A phenylalanine at the very end of the chain marks one edge of the site on this target, a four-helix bundle copper-binding protein from Bacillaceae. The binder is a 76-residue helical miniprotein. All structures and outcomes here are computed: plausible predictions, unverified by measurement.

Target: MAIERDKNIIELCISCKDMCADWLEEHNIKSPLQASNDCEKLMLECYDICSYTITALQRETPFAKEICQLCELICESCGNECTSSDSTQTQKCADLCYEVAESCRIRLF

Starting binder: NITEDDVYEAGRELIDALKRGASEEEIERLADRLIYAIHHAVKQSDDISELRRRGRGLREELEEAMAEYKARRAAQ

Computed backbone of the complex, before any changes:
Amino acid sequence: MAIERDKNIIELCISCKDMCADWLEEHNIKSPLQASNDCEKLMLECYDICSYTITALQRETPFAKEICQLCELICESCGNECTSSDSTQTQKCADLCYEVAESCRIRLF
Amino acid sequence: NITEDDVYEAGRELIDALKRGASEEEIERLADRLIYAIHHAVKQSDDISELRRRGRGLREELEEAMAEYKARRAAQ
């Protein structure tokens, strides 16, 4: 069953989506127009792609490969832009984004 | 912490299977086990920086092994 196989990626994406949501709320970013730097823009992108990937995989999408490819790219980019922040919250988000990207990469193999 | 060791062990098994040219079915099963281990390690920790630090070399080896496995299959 595709949904049973992807249960762990779905749960990782949920964790990442929730952490991104908390980060965005703390930084008062509620729309793309409020994001002023690359980390903020990619955090919003990461929130969106994780949210989509969750529902898409739960539906057993025929596009799982393409969605996971995009999720991997966006989450790795978010980690790269947000890592080395002097904010502990931001570094925790970056670390989780990296783990989602890695899991997507492994899943795609 | 046993959960971090589980990630390392699952990763090593996948790398070894890739290197010996295991079947796609075995590779998929071991990949799923690694993702399971990652999920549980993330869920049980508030700070995964140590998990990432311990696993950096393993991740590099895994990427190389995956690329080589794919290249061997394409050449056949």
């Amino acid at each position: 069953m595709a949904i049973e196989r992807d249960k762990n990626i779905i749960e990782l994406c949920i964790s990442c989506k929730d952490m991104c949501a908390d980060w965005l709320e703390e930084h008062n970013i509620k729309s793309p127009l409020q994001a002023s730097n690359d980390c903020e823009k990619l955090m919003l992108e990461c929130y969106d792609i994780c949210s989509y990937t969750i529902t898409a995989l739960q539906r057993e999408t025929p596009f799982a490969k393409e969605i996971c490819q995009l999720c991997e790219l966006i989450c790795e980019s978010c980690g790269n832009e947000c890592t080395s922040s002097d904010s502990t919250q931001t570094q925790k988000c970056a670390d989780l984004c990296y783990e989602v990207a890695e899991s997507c990469r492994i899943r795609l193999f | 912490n046993i959960t971090e060791d589980d990630v390392y062990e699952a990763g090593r098994e996948l790398i070894d299977a890739l290197k010996r040219g295991a079947s796609e079915e075995e590779i998929e099963r071991l990949a799923d086990r690694l993702i399971y281990a990652i999920h549980h390690a993330v869920k049980q920790s508030d700070d995964i920086s140590e998990l990432r630090r311990r696993g950096r070399g393993l991740r590099e080896e895994l990427e190389e092994a995956m690329a080589e496995y794919k290249a061997r299959r394409a050449a056949q």

The binder's second helix lies across the target's Asn8, Leu12 and Ile106, with Ile35 at its centre. Its third helix faces the target's acidic Asp95, Glu99 and Glu102, and all three helices meet the terminal Phe109. Each variant edits the binder and is compared with the best design so far, and only improvements are carried forward.

## Variant 1

There is reason to expect that changing glycine 55 to arginine strengthens binding. Glycine makes no steady contact from the third helix, whereas arginine forms a salt bridge with the target's Glu99, a natural fit for this acidic patch. The binder's Ser49 also gains a hydrogen bond to Asp95. We keep the edit.

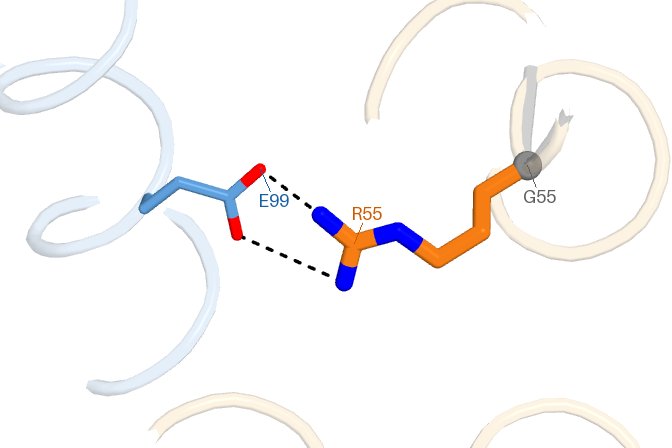
Glycine 55 to arginine beside Glu99, with the old side chain gray, the new one orange and target residues blue. In every panel, a dashed line is a polar contact in that particular model; the text follows the consensus of the predictions, so the two can differ.

## Variant 2

Changing glutamate 24 to phenylalanine, histidine 39 to lysine and valine 42 to arginine sharply reduces predicted affinity. The original second-helix residues touch the target's Phe109, Asn8, Leu12 and Glu99. The variant has no reliable docked position, so we cannot single out a cause.

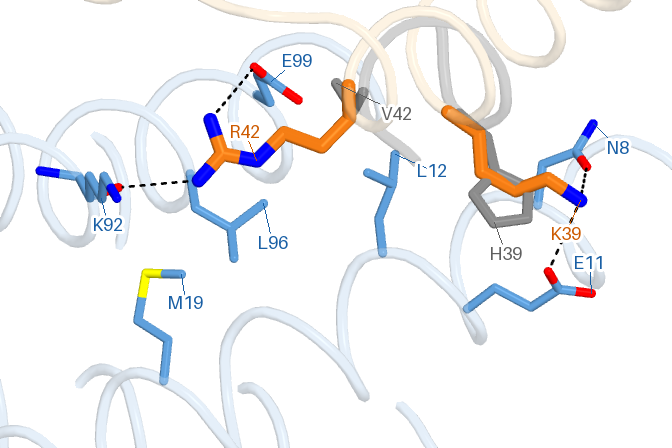
Histidine 39 to lysine and valine 42 to arginine, near the target's Asn8, Glu11, Leu12 and Glu99.

## Variant 3

With histidine 40 to asparagine, serine 49 to glutamate and glutamate 63 to valine, the modelled binder is far worse. Glu49 replaces a hydrogen bond to the target's Asp95 with a close, probably repulsive, like charge. Val63 gives up the salt bridge to Arg105, and Asn40 loses a marginal contact with Asn8.

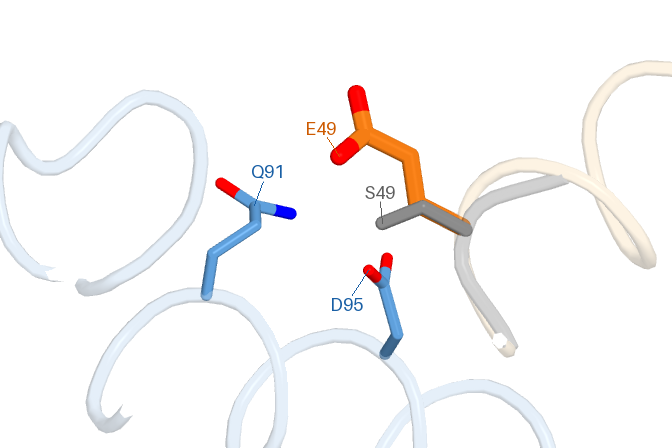
Serine 49 to glutamate, with the target's Gln91 and Asp95.

## Variant 4

We can expect leucine 14 to valine and isoleucine 48 to lysine to weaken binding greatly. Val14 loses only a faint first-helix contact with the target's Ile106. Ile48 sits against Asp95, Leu96 and Glu99, but lysine leaves Leu96 and hardly reaches the acids, and the binder's Arg52 loses its Glu99 salt bridge. Hydrophobic packing seems more useful here than charge.

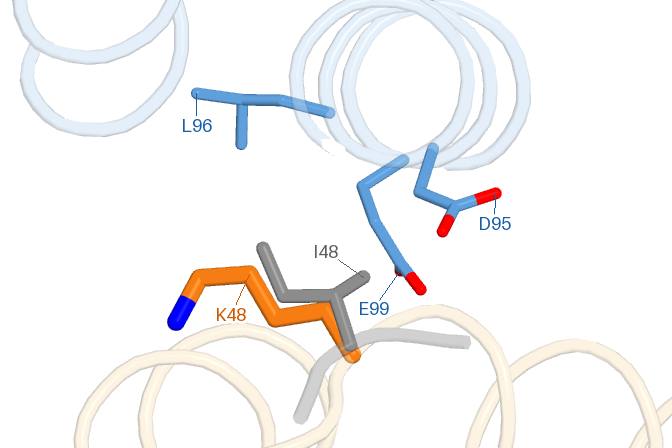
Isoleucine 48 to lysine, with the target's Asp95, Leu96 and Glu99.

## Variant 5

The histidine 39 to tyrosine substitution lowers predicted affinity. Both rings rest on the target's Asn8, Glu11 and Leu12, but only histidine hydrogen-bonds to Asn8. The larger ring may fit poorly, with no bond to compensate.

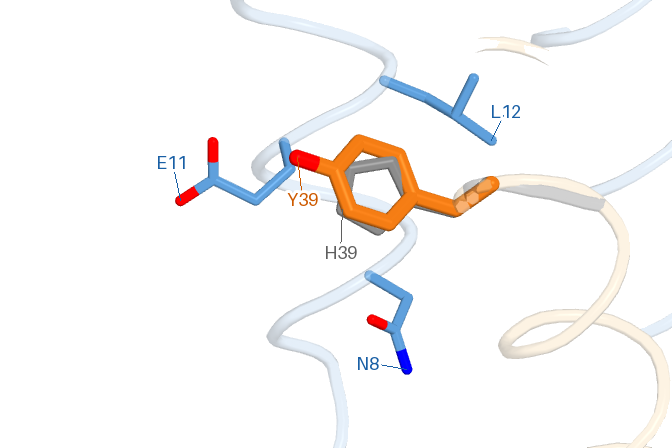
Histidine 39 to tyrosine, with the target's Asn8, Glu11 and Leu12.

## Variant 6

Glutamate 24 to asparagine, isoleucine 27 to leucine and isoleucine 35 to tyrosine give a much poorer predicted binder. Originally the first two touch the target's Phe109, while Ile35 nestles among Asn8, Ile9, Ser103 and Ile106. Tyrosine may be too bulky there, but the complex is too uncertain to tell.

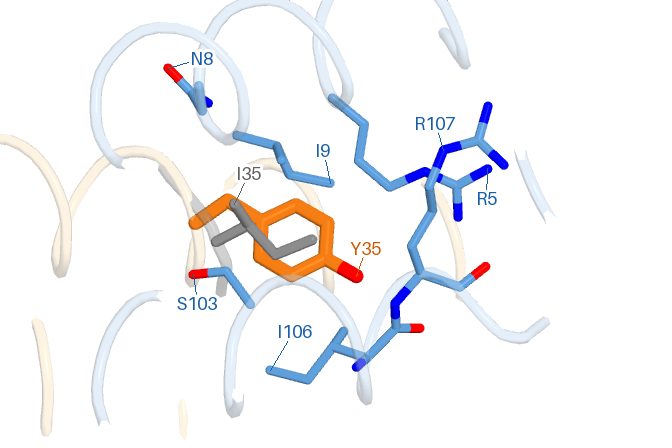
Isoleucine 35 to tyrosine, near the target's Asn8, Ile9, Ser103 and Ile106.

## Variant 7

Changing isoleucine 35 to aspartate alone is expected to weaken binding severely. Again no dependable complex emerges. Aspartate would bury a charge against the target's Ile9 and Ile106, which suggests that this position needs a well-fitted hydrocarbon side chain.

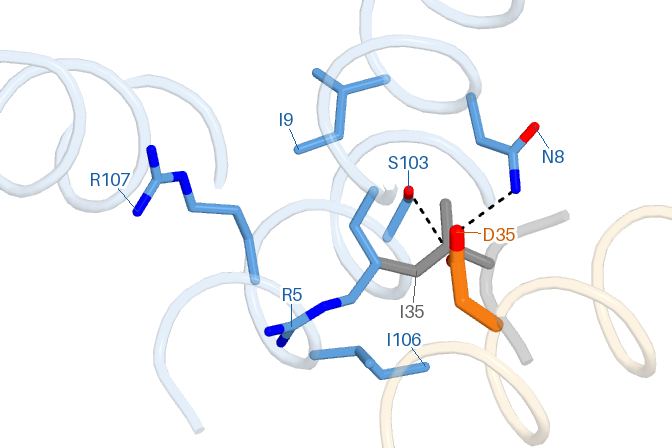
Isoleucine 35 to aspartate, near the target's Ile9, Ser103 and Ile106.

## Variant 8

Isoleucine 38 to tyrosine with arginine 52 to histidine greatly reduces computed affinity. Tyr38 turns glancing contacts into packing against the target's Glu102 and Ile106. However, His52 keeps only Tyr98, losing Asp95 and the Glu99 salt bridge. The shorter, mostly neutral histidine probably cannot replace arginine among these acids.

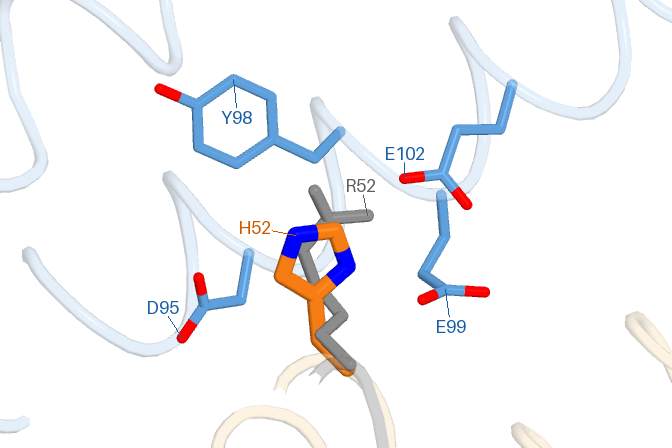
Arginine 52 to histidine, with the target's Asp95, Tyr98, Glu99 and Glu102.

## Variant 9

The variant with leucine 34 to alanine, valine 42 to glutamine and serine 49 to threonine is predicted to bind far worse. Ala34 scarcely reaches the target's Ile106, Gln42 leaves Leu12 and Glu99, and Thr49 loses the hydrogen bond to Asp95. New packing elsewhere apparently cannot offset these losses.

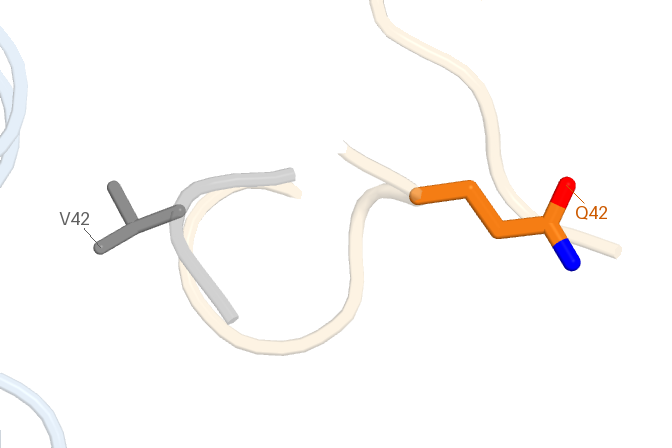
Valine 42 to glutamine, with the old binder laid onto the new pose and no target residue near enough to draw.

## Variant 10

There is reason to expect much weaker binding from glutamate 24 to valine and valine 42 to lysine. Position 24 still touches the target's Phe109, but Lys42 loses Leu12 and Glu99, and the binder's hydrogen bonds to Asn8 and Asp95 disappear. Like arginine and glutamine, lysine may be too long and polar here.

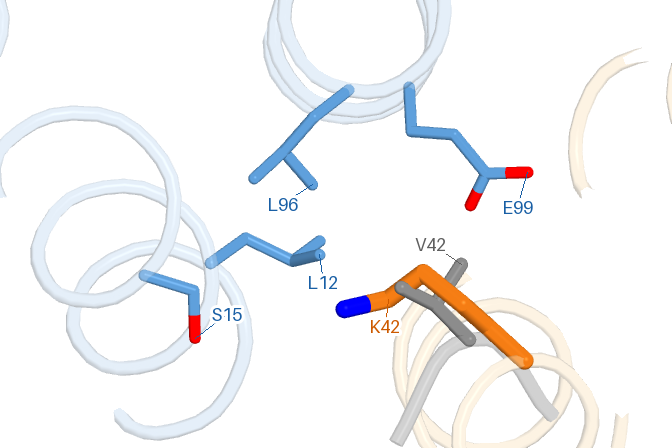
Valine 42 to lysine, with the target's Leu12, Ser15, Leu96 and Glu99.

## Variant 11

Aspartate 32 to glutamine with leucine 34 to isoleucine cuts predicted affinity sharply. Gln32 trades a faint contact with the target's Arg5 for packing on Asn8 and hydrogen bonds to Ser103, while Ile34 loses Ile106. The binder shifts, bringing its Arg59 near the like-charged Arg105 and losing contacts with Asp95 and Glu99. The new bonds seem to come at the expense of the wider fit.

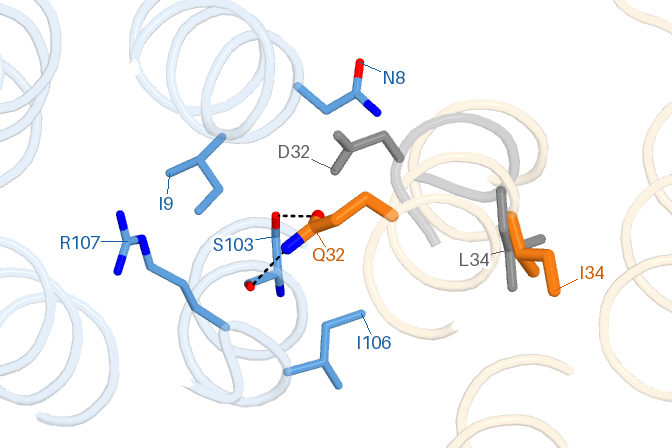
Aspartate 32 to glutamine and leucine 34 to isoleucine near the target's Asn8, Ser103 and Ile106, with the old binder laid onto the new pose.

## Variant 12

Glutamate 28 to glutamine, isoleucine 48 to leucine and glutamate 63 to tyrosine make a better predicted binder. Gln28 stays against the target's Arg5 without the salt bridge, and Leu48 keeps Asp95 and Leu96. Tyr63 exchanges its Arg105 salt bridge for packing on both Arg105 and Glu102. Removing negative charge near Glu102 may help, though no edit is isolated. All three carry forward.

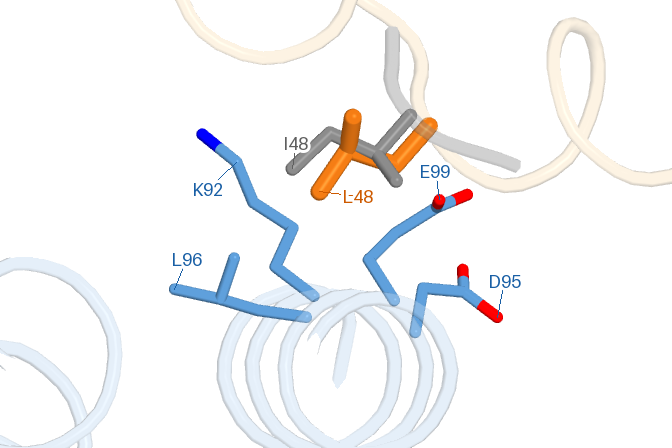
Isoleucine 48 to leucine, with the target's Lys92, Asp95, Leu96 and Glu99.

## Variant 13

We expect leucine 14 to valine, leucine 18 to methionine and leucine 34 to isoleucine to weaken binding. Met18 still meets the target's Phe109, but Val14 loses its slight contact with Ile106, and Ile34 now only grazes it. Thinner hydrophobic cover over Ile106 is a plausible cause.

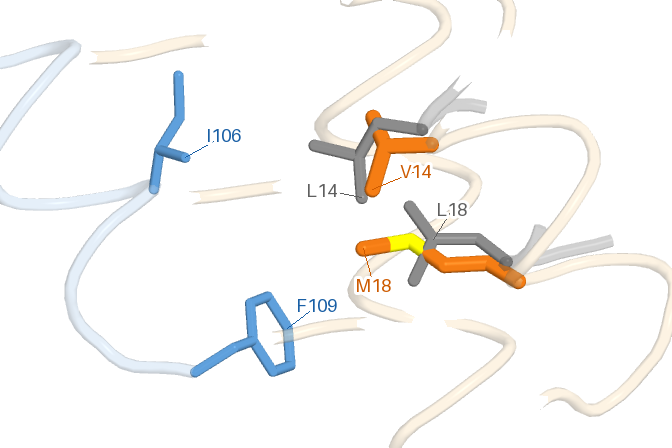
Leucine 18 to methionine and leucine 14 to valine, with the target's Ile106 and Phe109.

## Variant 14

Isoleucine 27 to glycine, aspartate 32 to asparagine and isoleucine 38 to arginine reduce modelled affinity greatly. Gly27 nearly loses the target's Phe109, and Asn32 swaps the Arg5 salt bridge for hydrogen bonds involving backbone atoms. Arg38 gains a salt bridge to Glu102, but the binder shifts and its His39 leaves Asn8. Glycine may also loosen the helix.

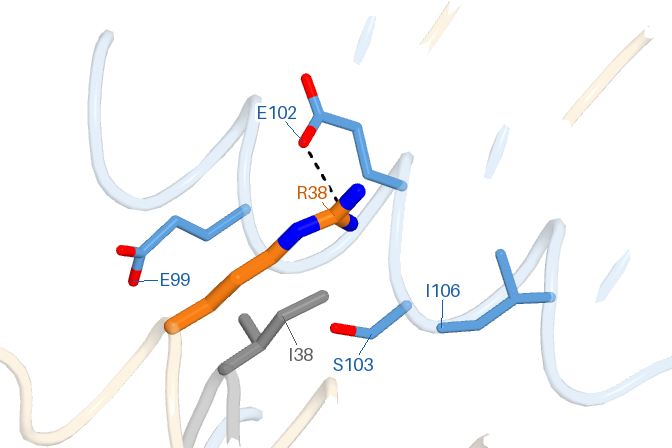
Isoleucine 38 to arginine, with the target's Glu99, Glu102, Ser103 and Ile106.

## Variant 15

With glutamine 28 to glutamate, histidine 39 to arginine and tyrosine 63 to alanine, the predicted binder is worse. Glu28 restores the salt bridge to the target's Arg5, and Arg39 preserves histidine's contacts. Ala63 reaches neither Glu102 nor Arg105, and the binder's Met66 also leaves Arg105, so lost packing is a likely contributor.

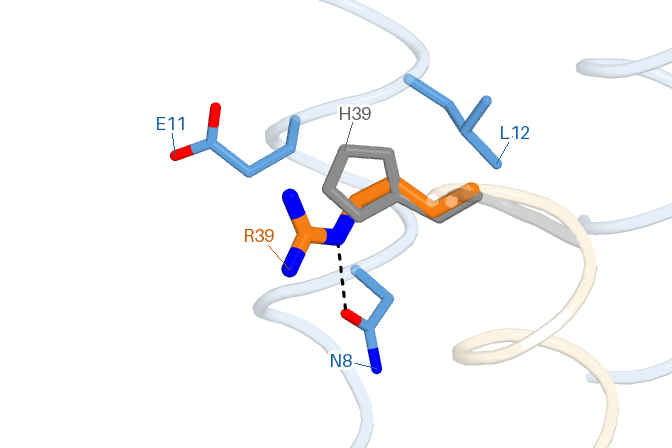
Histidine 39 to arginine, with the target's Asn8, Glu11 and Leu12.

## Variant 16

Changing leucine 48 to tyrosine is expected to make binding weaker. Tyrosine keeps the target's Asp95 and Leu96 and adds Met19 and Lys92, so the contacts alone do not explain the result. The ring may simply be too large.

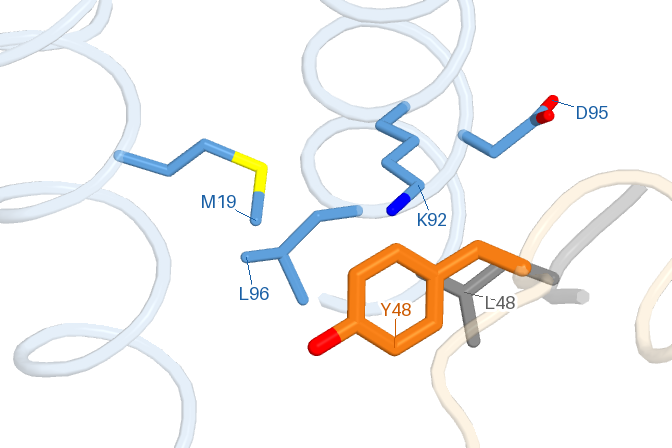
Leucine 48 to tyrosine, with the target's Met19, Lys92, Asp95 and Leu96.

## Variant 17

Alanine 31 to lysine with histidine 39 to valine enhances predicted affinity. Alanine just brushes the target's Ile106, whereas lysine lies along Ile106, Arg107 and Phe109 and hydrogen-bonds to the backbone of the last two. Val39 keeps Asn8, Glu11 and Leu12 without histidine's hydrogen bond. The binder's Lys43 and Arg52 gain salt bridges to Glu11 and Asp95, respectively. We keep both edits, without knowing their separate contributions.

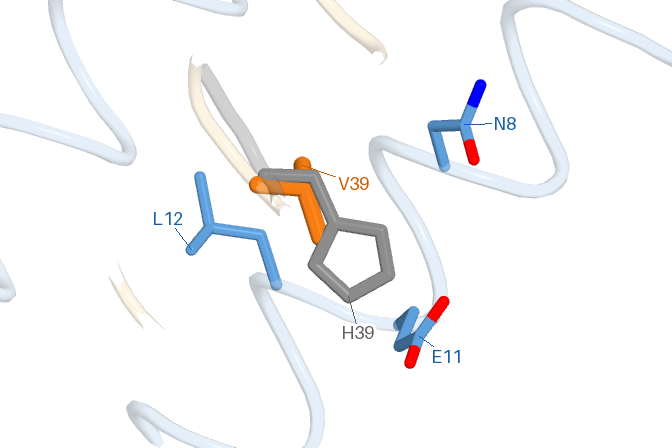
Histidine 39 to valine, with the target's Asn8, Glu11 and Leu12.

## The resulting design

The best design overall is variant 17, carrying Gln28, Lys31, Val39, Leu48, Arg55 and Tyr63. It is predicted to bind far better than the start, with a confidently modelled interface, although Arg55 is no longer among its steady contacts.

Final binder: NITEDDVYEAGRELIDALKRGASEEEIQRLKDRLIYAIVHAVKQSDDLSELRRRRRGLREELYEAMAEYKARRAAQ

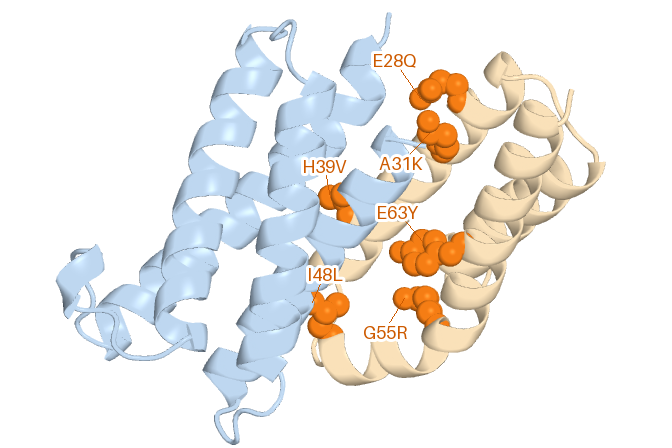
The final complex, with the target pale blue, the binder pale orange and the changed side chains as orange spheres.

The predictions favor a hydrophobic centre: the binder's Ile35 against the target's Ile9 and Ile106, Leu34 and Leu62 on Ile106, and Leu18, Ile27, Met66 and Tyr69 around Phe109. Compact aliphatic side chains suit binder positions 39, 42 and 48, beside the target's Leu12, Glu99 and Leu96.

Around that centre, they favor binder arginines at 52, 55 and 59 facing the acidic patch, with Ser49 bonding to the target's Asp95. The binder's Asp32 and Lys43 pair with Arg5 and Glu11, while its Lys31 and Tyr63 reach the chain end and Arg105.

They argue against charge at binder position 35, an acid at 49, long polar side chains at 42 and tyrosine at 39 or 48, though the evidence at 42 and 49 comes only from combined edits. Extra contacts appear to be worth little when they displace the binder from the target's Ile106 or Glu99.